# Substitutions in a minibinder against a Blautia helix-turn-helix protein

The target is a helix-turn-helix protein from Blautia.

Target sequence: MGNEQIKTEFNETEREHLIGCLVDELPVLRTKLSVSQTEIADMIGVSRQTYSSIETRKRKMTWSIYLSLILVFDCNSKTHDYIRGRGLFPEEIIISTEVTPLNLNNSFAKLENRIIRFDEMAIQKIEAFFLSEYVRCNKSEK

Starting binder sequence: SREERLKRMAKRRFKRLKKEFIENGEYDLASILKYIYNDKSISNEEKLNLFFILFPIFKMKQQ

This is the structural model for those sequences.
């Protein structure tokens, strides 16, 4: 029986590397979102002074603040592709899309010239089966 | 104690958000939620703050 688990921790070297890379990109990312330091600080629940100190490296960014910022940037279309393309997003914390309904839709999009047309009932059956197998494959046996 | 209460709150919030994310097809958000909950370097108070950020993101995706 496999006991593979989603990554649960980053070691200190990994965290320091990711934090450092993000801090270097903060002014660019904030500009891409067209937000002030006050606005992004509000989004992640810190004071503007705290955010400014982090952006200028006067205060060390904590891992939880790193995660907060990554979530804000990843959910926005203006910065999503940028952070993924520059390795700023910790890809290890998301499940591979090969076995989720989201990946199924992307796979169809990549094969559109060869996609066999499915009626709505067939789509519903495929999605239901995929979800049930996804849940089964990701549960631990007791 | 305050720490035990925060731990129970984080567990309760995690379970509720996980159910909502899965039921609404937000599997990537559920994976991120599970990572945050299980990372021992993140305090329970910090977990709750991160969960508070995840919920508006989930609601935005449901529009």
């Amino acid at each position: 029986m496999g006991n593979e688990q989603i990554k649960t921790e980053f070691n200190e070297t990994e965290r320091e590397h990711l934090i450092g890379c993000l801090v270097d990109e903060l002014p660019v990312l904030r500009t891409k979102l067209s937000v002030s330091q006050t606005e992004i600080a509000d989004m992640i629940g810190v004071s503007r002074q705290t955010y400014s100190s982090i952006e200028t490296r006067k205060r060390k960014m904590t891992w939880s603040i790193y995660l907060s910022l990554i979530l804000v940037f990843d959910c926005n279309s203006k910065t999503h592709d940028y952070i993924r393309g520059r390795g700023l997003f910790p890809e290890e914390i998301i499940i591979s899309t090969e076995v989720t309904p989201l990946n199924l839709n992307n796979s169809f999009a990549k094969l559109e010239n060869r996609i066999i047309r499915f009626d709505e009932m067939a789509i519903q059956k495929i999605e239901a089966f995929f979800l049930s197998e996804y849940v089964r494959c990701n549960k631990s046996e007791k | 104690s305050r720490e035990e209460r925060l731990k129970r709150m984080a567990k309760r919030r995690f379970k509720r958000l996980k159910k909502e994310f899965i039921e609404n097809g937000e599997y990537d958000l559920a994976s991120i939620l599970k990572y945050i909950y299980n990372d021992k370097s993140i305090s329970n108070e910090e977990k709750l703050n991160l969960f508070f950020i995840l919920f508006p993101i989930f609601k935005m995706k449901q529009q």

Every structure and binding effect described here is inferred by computation rather than observed.

## Lys34→Gly and Leu50→Phe

Would Lys34→Gly with Leu50→Phe in the binder be a gain or a loss for binding? A large predicted loss, with no reliable pose. Lys34 has no lasting target contact, while Leu50 rests against the target's Ser64, Leu67 and Ser68. Phenylalanine may crowd that site, or glycine may loosen helix 2. The starting design remains the parent, the best design so far.

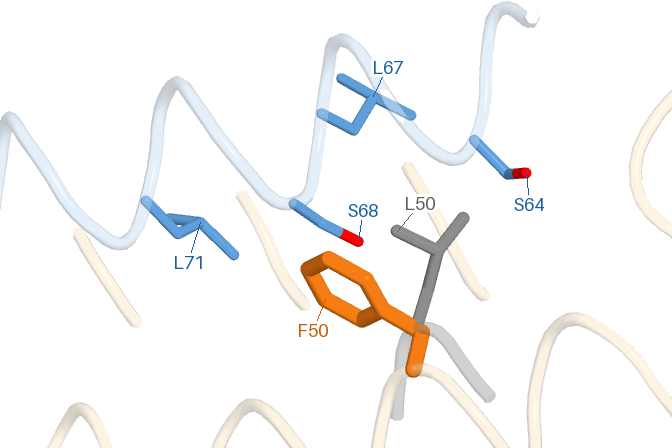
Leu50→Phe beside target Ser64, Leu67, Ser68 and Leu71, with the old side chain gray, the new one orange and target residues blue. Throughout, dashed lines are the polar contacts of just the one model drawn; the text counts only contacts that most of the models share.

## Ile32→Met and Lys34→Met

Is Ile32→Met with Lys34→Met a gain-of-affinity pair? No, it reduces predicted affinity, and neither is kept. Position 32 still meets the target's Leu71 and Ile93 but trades Ile94 for Phe89 as the binder shifts. Position 34 stays out of steady contact. Branched isoleucine may fit this hydrophobic patch better than flexible methionine, though the pair cannot be separated.

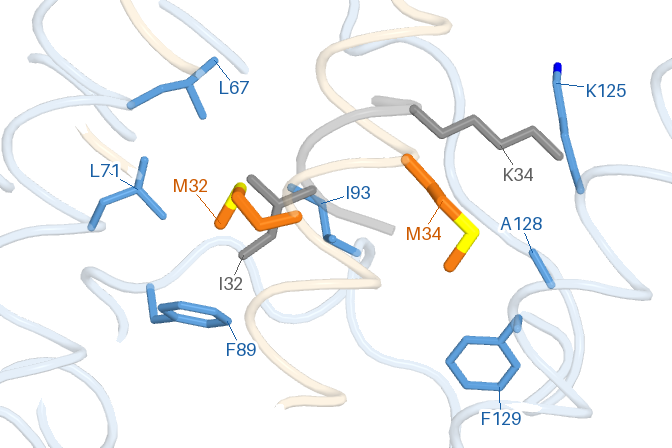
Ile32→Met and Lys34→Met, with target residues including Leu71, Phe89 and Ile93.

## Tyr27→Leu and Leu54→Arg

Could Tyr27→Leu with Leu54→Arg weaken the interaction? Yes, the prediction is far weaker, so the parent stands. Position 27, in helix 2, only grazes the target either way. Position 54, in helix 3, leaves the target's Leu71 for Cys75, and the displaced binder loses Ile32's contact with target Ile94. A charge in this nonpolar patch is a plausible cause.

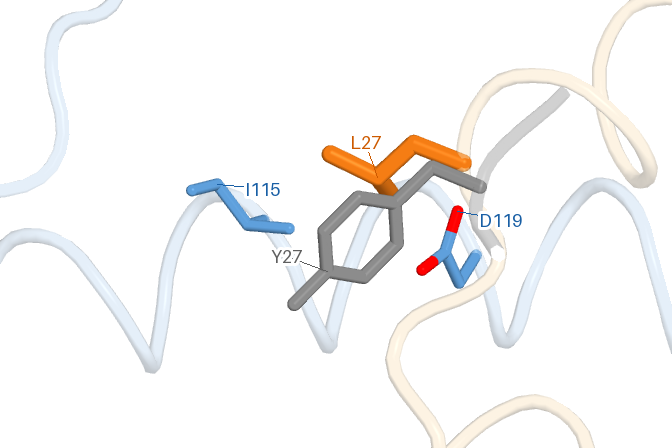
Tyr27→Leu near target Ile115 and Asp119, with the parent overlaid on the new pose.

## Phe52→Lys and Phe55→Tyr

Would Phe52→Lys with Phe55→Tyr be a gain or a loss? A predicted gain, and this becomes the parent. Neither helix 3 position touches the target steadily, before or after. Elsewhere, the binder's Ile53 picks up target Leu71, while its hydrogen bond from Glu46 to target Ser64 disappears. The contacts do not explain the gain, although more polar side chains may suit exposed positions.

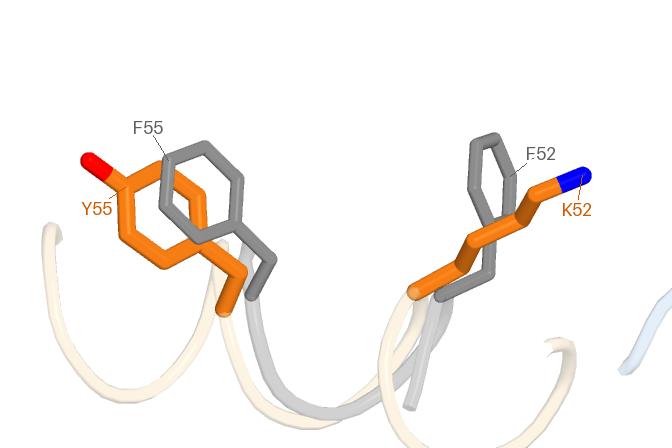
Phe52→Lys and Phe55→Tyr, with no target residue near enough to draw.

## Asp28→Tyr

Is Asp28→Tyr a gain-of-affinity substitution? No, computed affinity falls, and it is set aside. In helix 2, aspartate merely brushes the target's Ile94, whereas tyrosine lies against Cys75, Phe89 and Ile94 and hydrogen-bonds to Asp74. However, the binder moves, losing Lys40's backbone hydrogen bond to target Glu9 and Ile53's contact with target Leu71. In this parent, the rearrangement may outweigh the local benefit.

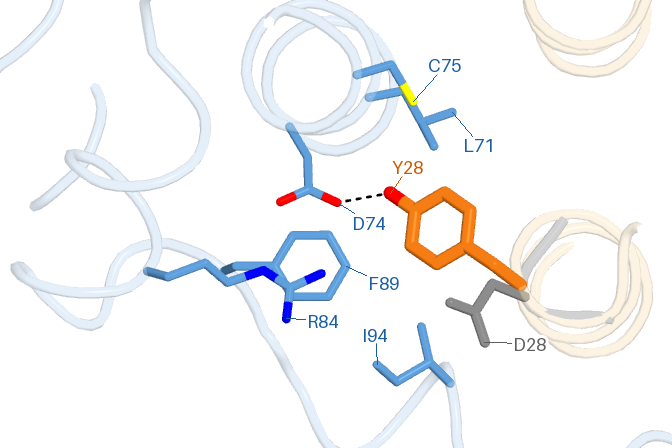
Asp28→Tyr among target Asp74, Cys75, Phe89 and Ile94, with the parent overlaid on the new pose.

## Tyr35→Ile and Ser41→Asp

Could Tyr35→Ile with Ser41→Asp weaken the interaction? Yes, severely: the prediction finds no convincing pose, and both are dropped. Tyr35, in helix 2, nestles among the target's Thr8, Phe10, Leu67 and Ile93 and hydrogen-bonds to Trp63. Isoleucine has neither the ring nor the hydroxyl. Loop residue Ser41 skims target Glu9, which could also repel an aspartate.

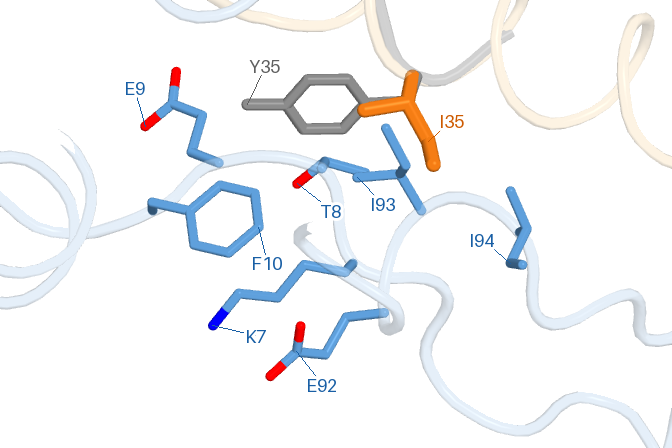
Tyr35→Ile near target Thr8, Phe10 and Ile93, with the variant overlaid on the parent's pose.

## Lys61→Arg

Would Lys61→Arg be a gain or a loss? Neither one, by prediction, so lysine stays. The swap preserves a positive charge near the end of helix 3, where neither side chain holds a target contact.

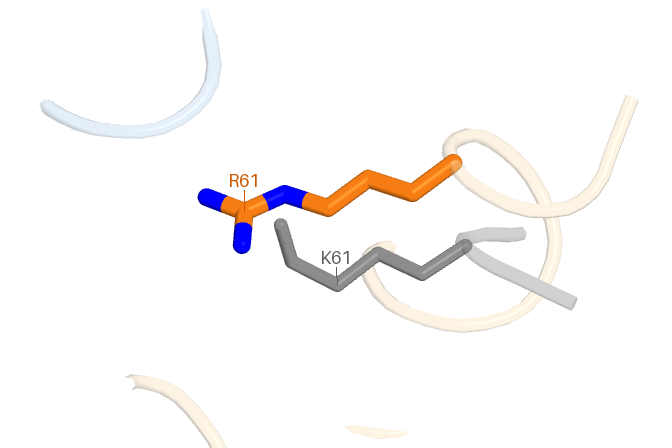
Lys61→Arg, with no target residue within drawing range.

## Asp39→Phe, Leu54→Tyr and Ile57→Leu

Do Asp39→Phe, Leu54→Tyr and Ile57→Leu together raise affinity? No, predicted affinity drops sharply, no dependable pose emerges, and the parent is retained. Loop residue Asp39 sits near the like charge of target Glu9 but hydrogen-bonds to target Trp63, which phenylalanine's side chain cannot do. Leu54 and Ile57 both cover target Leu71, where altered shapes may fit poorly. Any of these could be responsible.

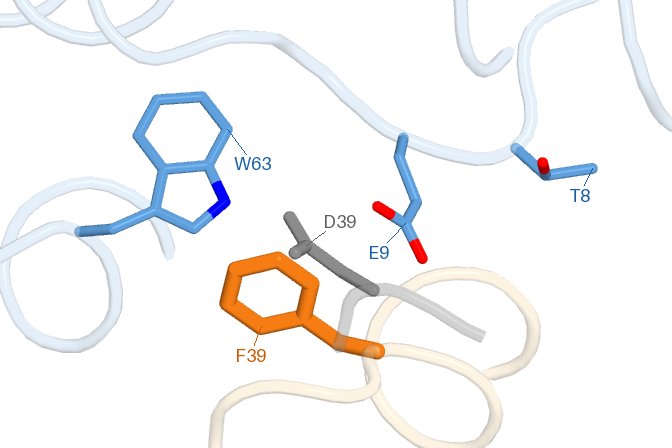
Asp39→Phe beside target Thr8, Glu9 and Trp63.

## Lys34→Glu, Tyr35→Leu and Glu46→Asp

Could Lys34→Glu, Tyr35→Leu and Glu46→Asp weaken the interaction? Yes, greatly, with no credible pose predicted, so none is kept. Leucine cannot reproduce Tyr35's hydrogen bond to target Trp63. Aspartate also shortens the side chain resting on target Ser64, and the charge at position 34 is reversed, so the blame is uncertain.

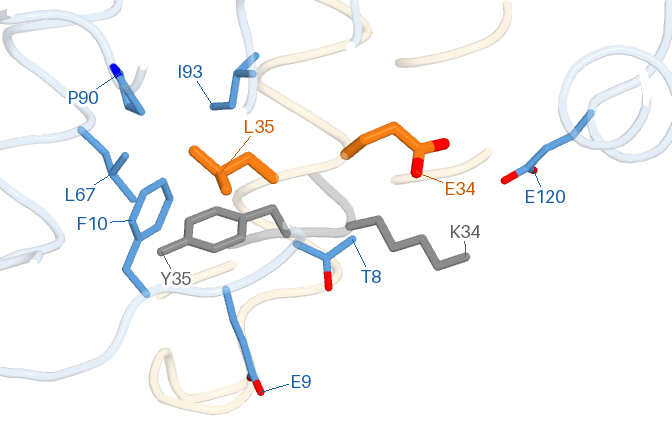
Tyr35→Leu and Lys34→Glu, with target residues including Thr8, Phe10, Leu67 and Ile93.

## Tyr35→Met and Lys40→Arg

Would Tyr35→Met with Lys40→Arg be a gain or a loss? A large computed loss, without a settled pose, and the parent holds. Lys40 bonds to target Glu9 through a backbone hydrogen bond, which arginine could in principle preserve. Suspicion therefore falls on losing Tyr35's ring and hydroxyl, although that position never changes alone.

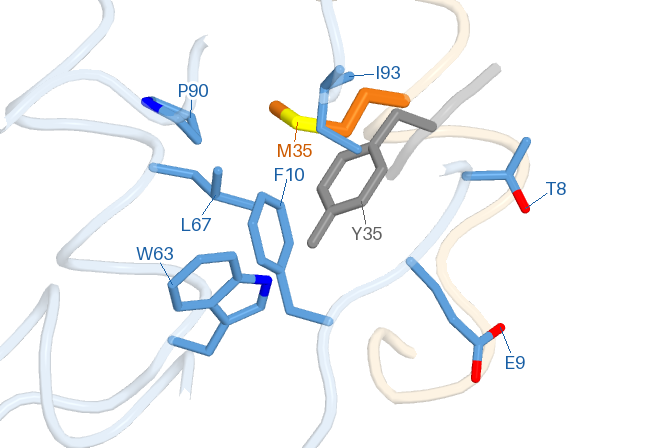
Tyr35→Met among target Thr8, Phe10, Trp63, Leu67 and Ile93.

## Ile42→Leu

Is Ile42→Leu a gain-of-affinity substitution? Yes, predicted affinity improves, giving a new parent. In the loop between helices 2 and 3, isoleucine touches only the target's Trp63, while leucine also reaches Ser64 and Leu67. Branching farther from the backbone seems to fill this site better, even though the binder's Asp39 and Lys40 lose contacts with target Glu9.

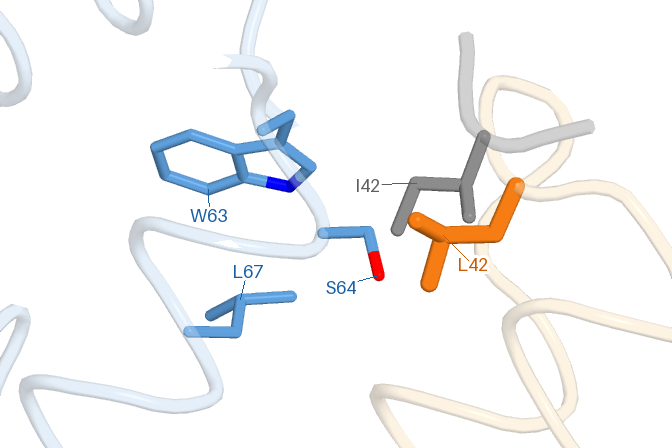
Ile42→Leu against target Trp63, Ser64 and Leu67.

## Asp28→Tyr, Pro56→Ala and Lys61→Arg

Could Asp28→Tyr, Pro56→Ala and Lys61→Arg weaken the interaction? Unlikely; they are predicted to strengthen it, and all pass into the parent. Tyr28 makes the contacts it made earlier and adds target Leu104. Previously without steady partners, position 56 now meets target Phe118, and position 61 hydrogen-bonds to the backbone of target Ser107. The pose shifts, carrying the binder's Met60 from target Cys75 to Ile115.

Neither Tyr28 nor Arg61 helps alone in the earlier parent. Removing proline may let helix 3 settle into a position that suits them, but Ala56 is never tested alone, and Leu42 is now present too.

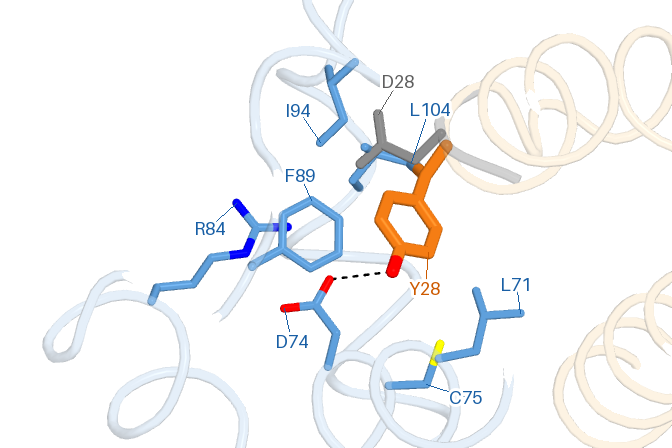
Asp28→Tyr among target Asp74, Cys75, Phe89, Ile94 and Leu104, with the parent overlaid on the new pose.

## Glu46→Arg and Met60→Glu

Would Glu46→Arg with Met60→Glu be a gain or a loss? A large predicted loss, leaving no trustworthy pose, so both are discarded. Met60 leans on the target's Arg114 and Ile115, and glutamate may be too polar there despite the arginine's positive charge. Reversing the charge beside target Ser64 could also contribute.

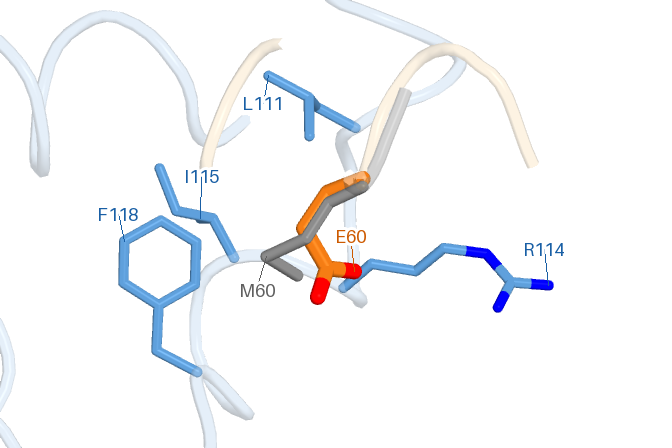
Met60→Glu near target Leu111, Arg114, Ile115 and Phe118, with the variant overlaid on the parent's pose.

## Arg16→Asn, Glu46→Phe and Lys52→Arg

Do Arg16→Asn, Glu46→Phe and Lys52→Arg together raise affinity? No, the prediction is much worse, with no assured pose, and the parent stays. Arg16, in helix 1, lies on the target's Phe129 and forms a salt bridge with Glu133, which short, neutral asparagine cannot replace. Phenylalanine may also crowd target Ser64. Lys52 has only glancing target contacts, making its conservative swap a less likely culprit.

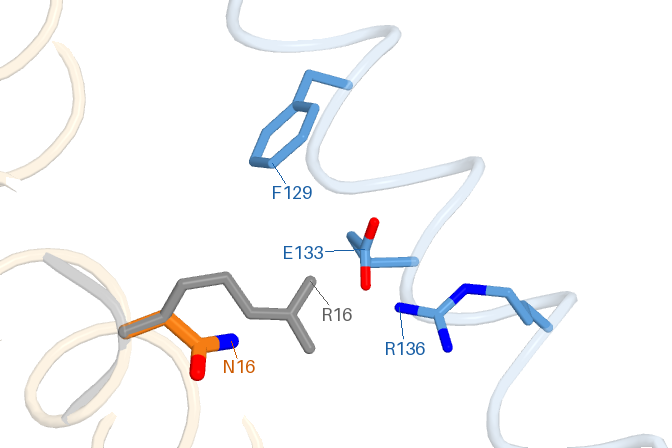
Arg16→Asn near target Phe129, Glu133 and Arg136, with the variant overlaid on the parent's pose.

## Leu54→Ala

Could Leu54→Ala weaken the interaction? Yes, it is predicted to, so leucine stays. Leucine presses against the target's Leu71, which alanine hardly reaches. Together with the arginine and tyrosine variants, this isolated change suggests that the site needs a medium-sized hydrophobic side chain.

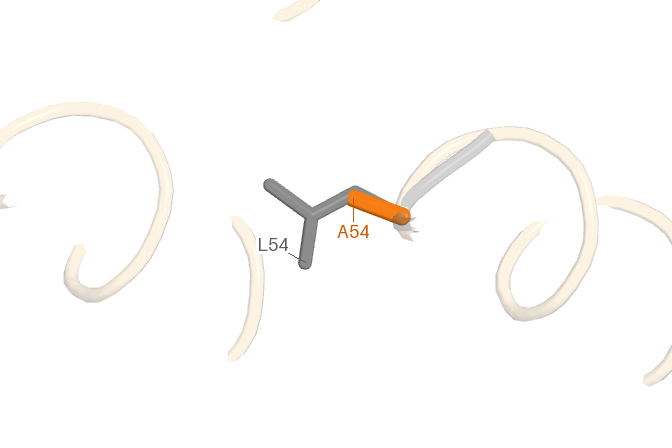
Leu54→Ala, with the parent overlaid on the new pose and no target residue close enough to draw.

## Asn38→Lys and Arg61→Tyr

Would Asn38→Lys with Arg61→Tyr be a gain or a loss? Neither; predicted binding is similar, and the parent is kept. Position 38, in helix 2, loosens its contact with target Thr8. Position 61 exchanges its hydrogen bond to target Ser107 for packing against Leu111, suggesting that this edge accepts different chemistries.

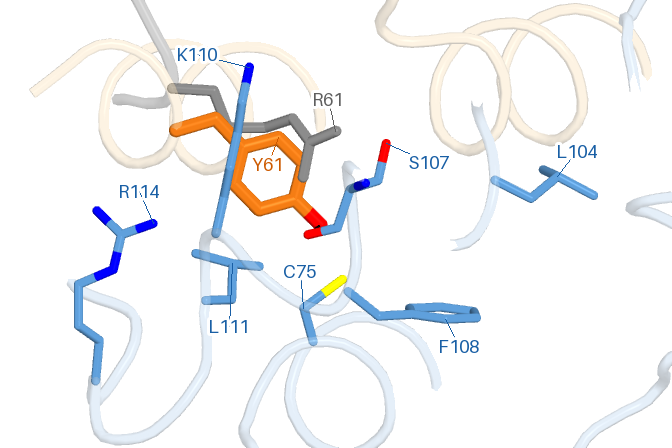
Arg61→Tyr near target Leu104, Ser107, Leu111 and Arg114.

## Arg13→Val

Is Arg13→Val a gain-of-affinity substitution? No, predicted affinity is about unchanged, and arginine stays. From helix 1, arginine touches the target's Phe130, while valine also meets Phe129 and Glu133. The binder's Arg12 gains a salt bridge to target Glu133 but approaches the like charge of Arg136, and Met60 loses target Ile115. These effects may cancel.

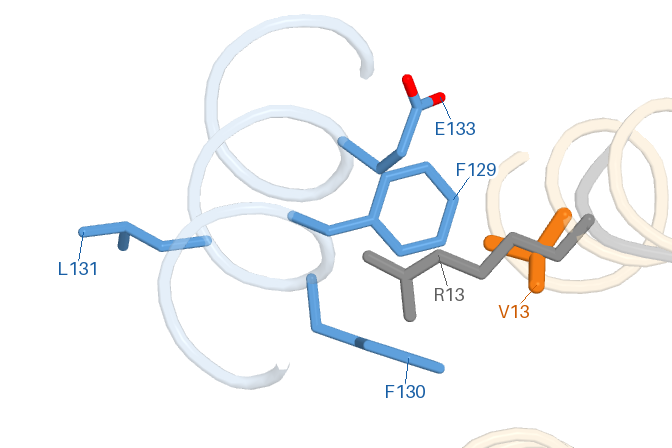
Arg13→Val beside target Phe129, Phe130 and Glu133.

## What this target wants from a binder

The best design carries Asp28→Tyr, Ile42→Leu, Phe52→Lys, Phe55→Tyr, Pro56→Ala and Lys61→Arg. It is predicted to bind far better than the start, through a confidently modelled interface.

Final binder sequence: SREERLKRMAKRRFKRLKKEFIENGEYYLASILKYIYNDKSLSNEEKLNLFKILYAIFKMRQQ

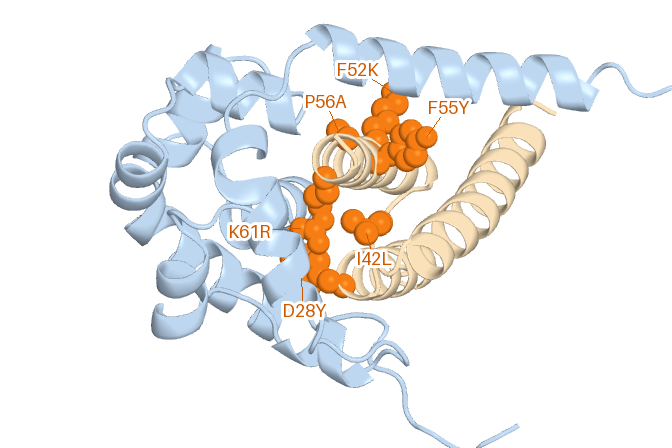
The final complex, with the target pale blue, the binder pale orange and the side chains that differ from the start as orange spheres.

The predictions favor aliphatic side chains along the target helix running from Trp63 to Cys75. The binder's Leu42 and Leu50 cover one end, while Ile32, Leu54 and Ile57 surround target Leu71. Leucine at 42 and 54 has the most direct support. Binder Tyr35 appears to anchor the interface with its ring and, like Asp39, a hydrogen bond to target Trp63.

Farther out, the predictions favor keeping the binder's Arg16 opposite target Glu133, Glu46 beside target Ser64 and Met60 against target Ile115, though none is tested alone. Tyr28 is favored only in company with Ala56 and Arg61, on a parent carrying Leu42. The more polar pair Lys52 and Tyr55 also helps, while positions 13, 38 and 61 tolerate the alternatives tried.

The predictions argue against replacing Tyr35 with an aliphatic residue, shrinking Leu54, or bringing charge or aromatic bulk to positions 50 and 54 in the ways tried here. Extra contacts at one residue are no guarantee of a predicted gain, so judge each substitution by how the whole binder sits.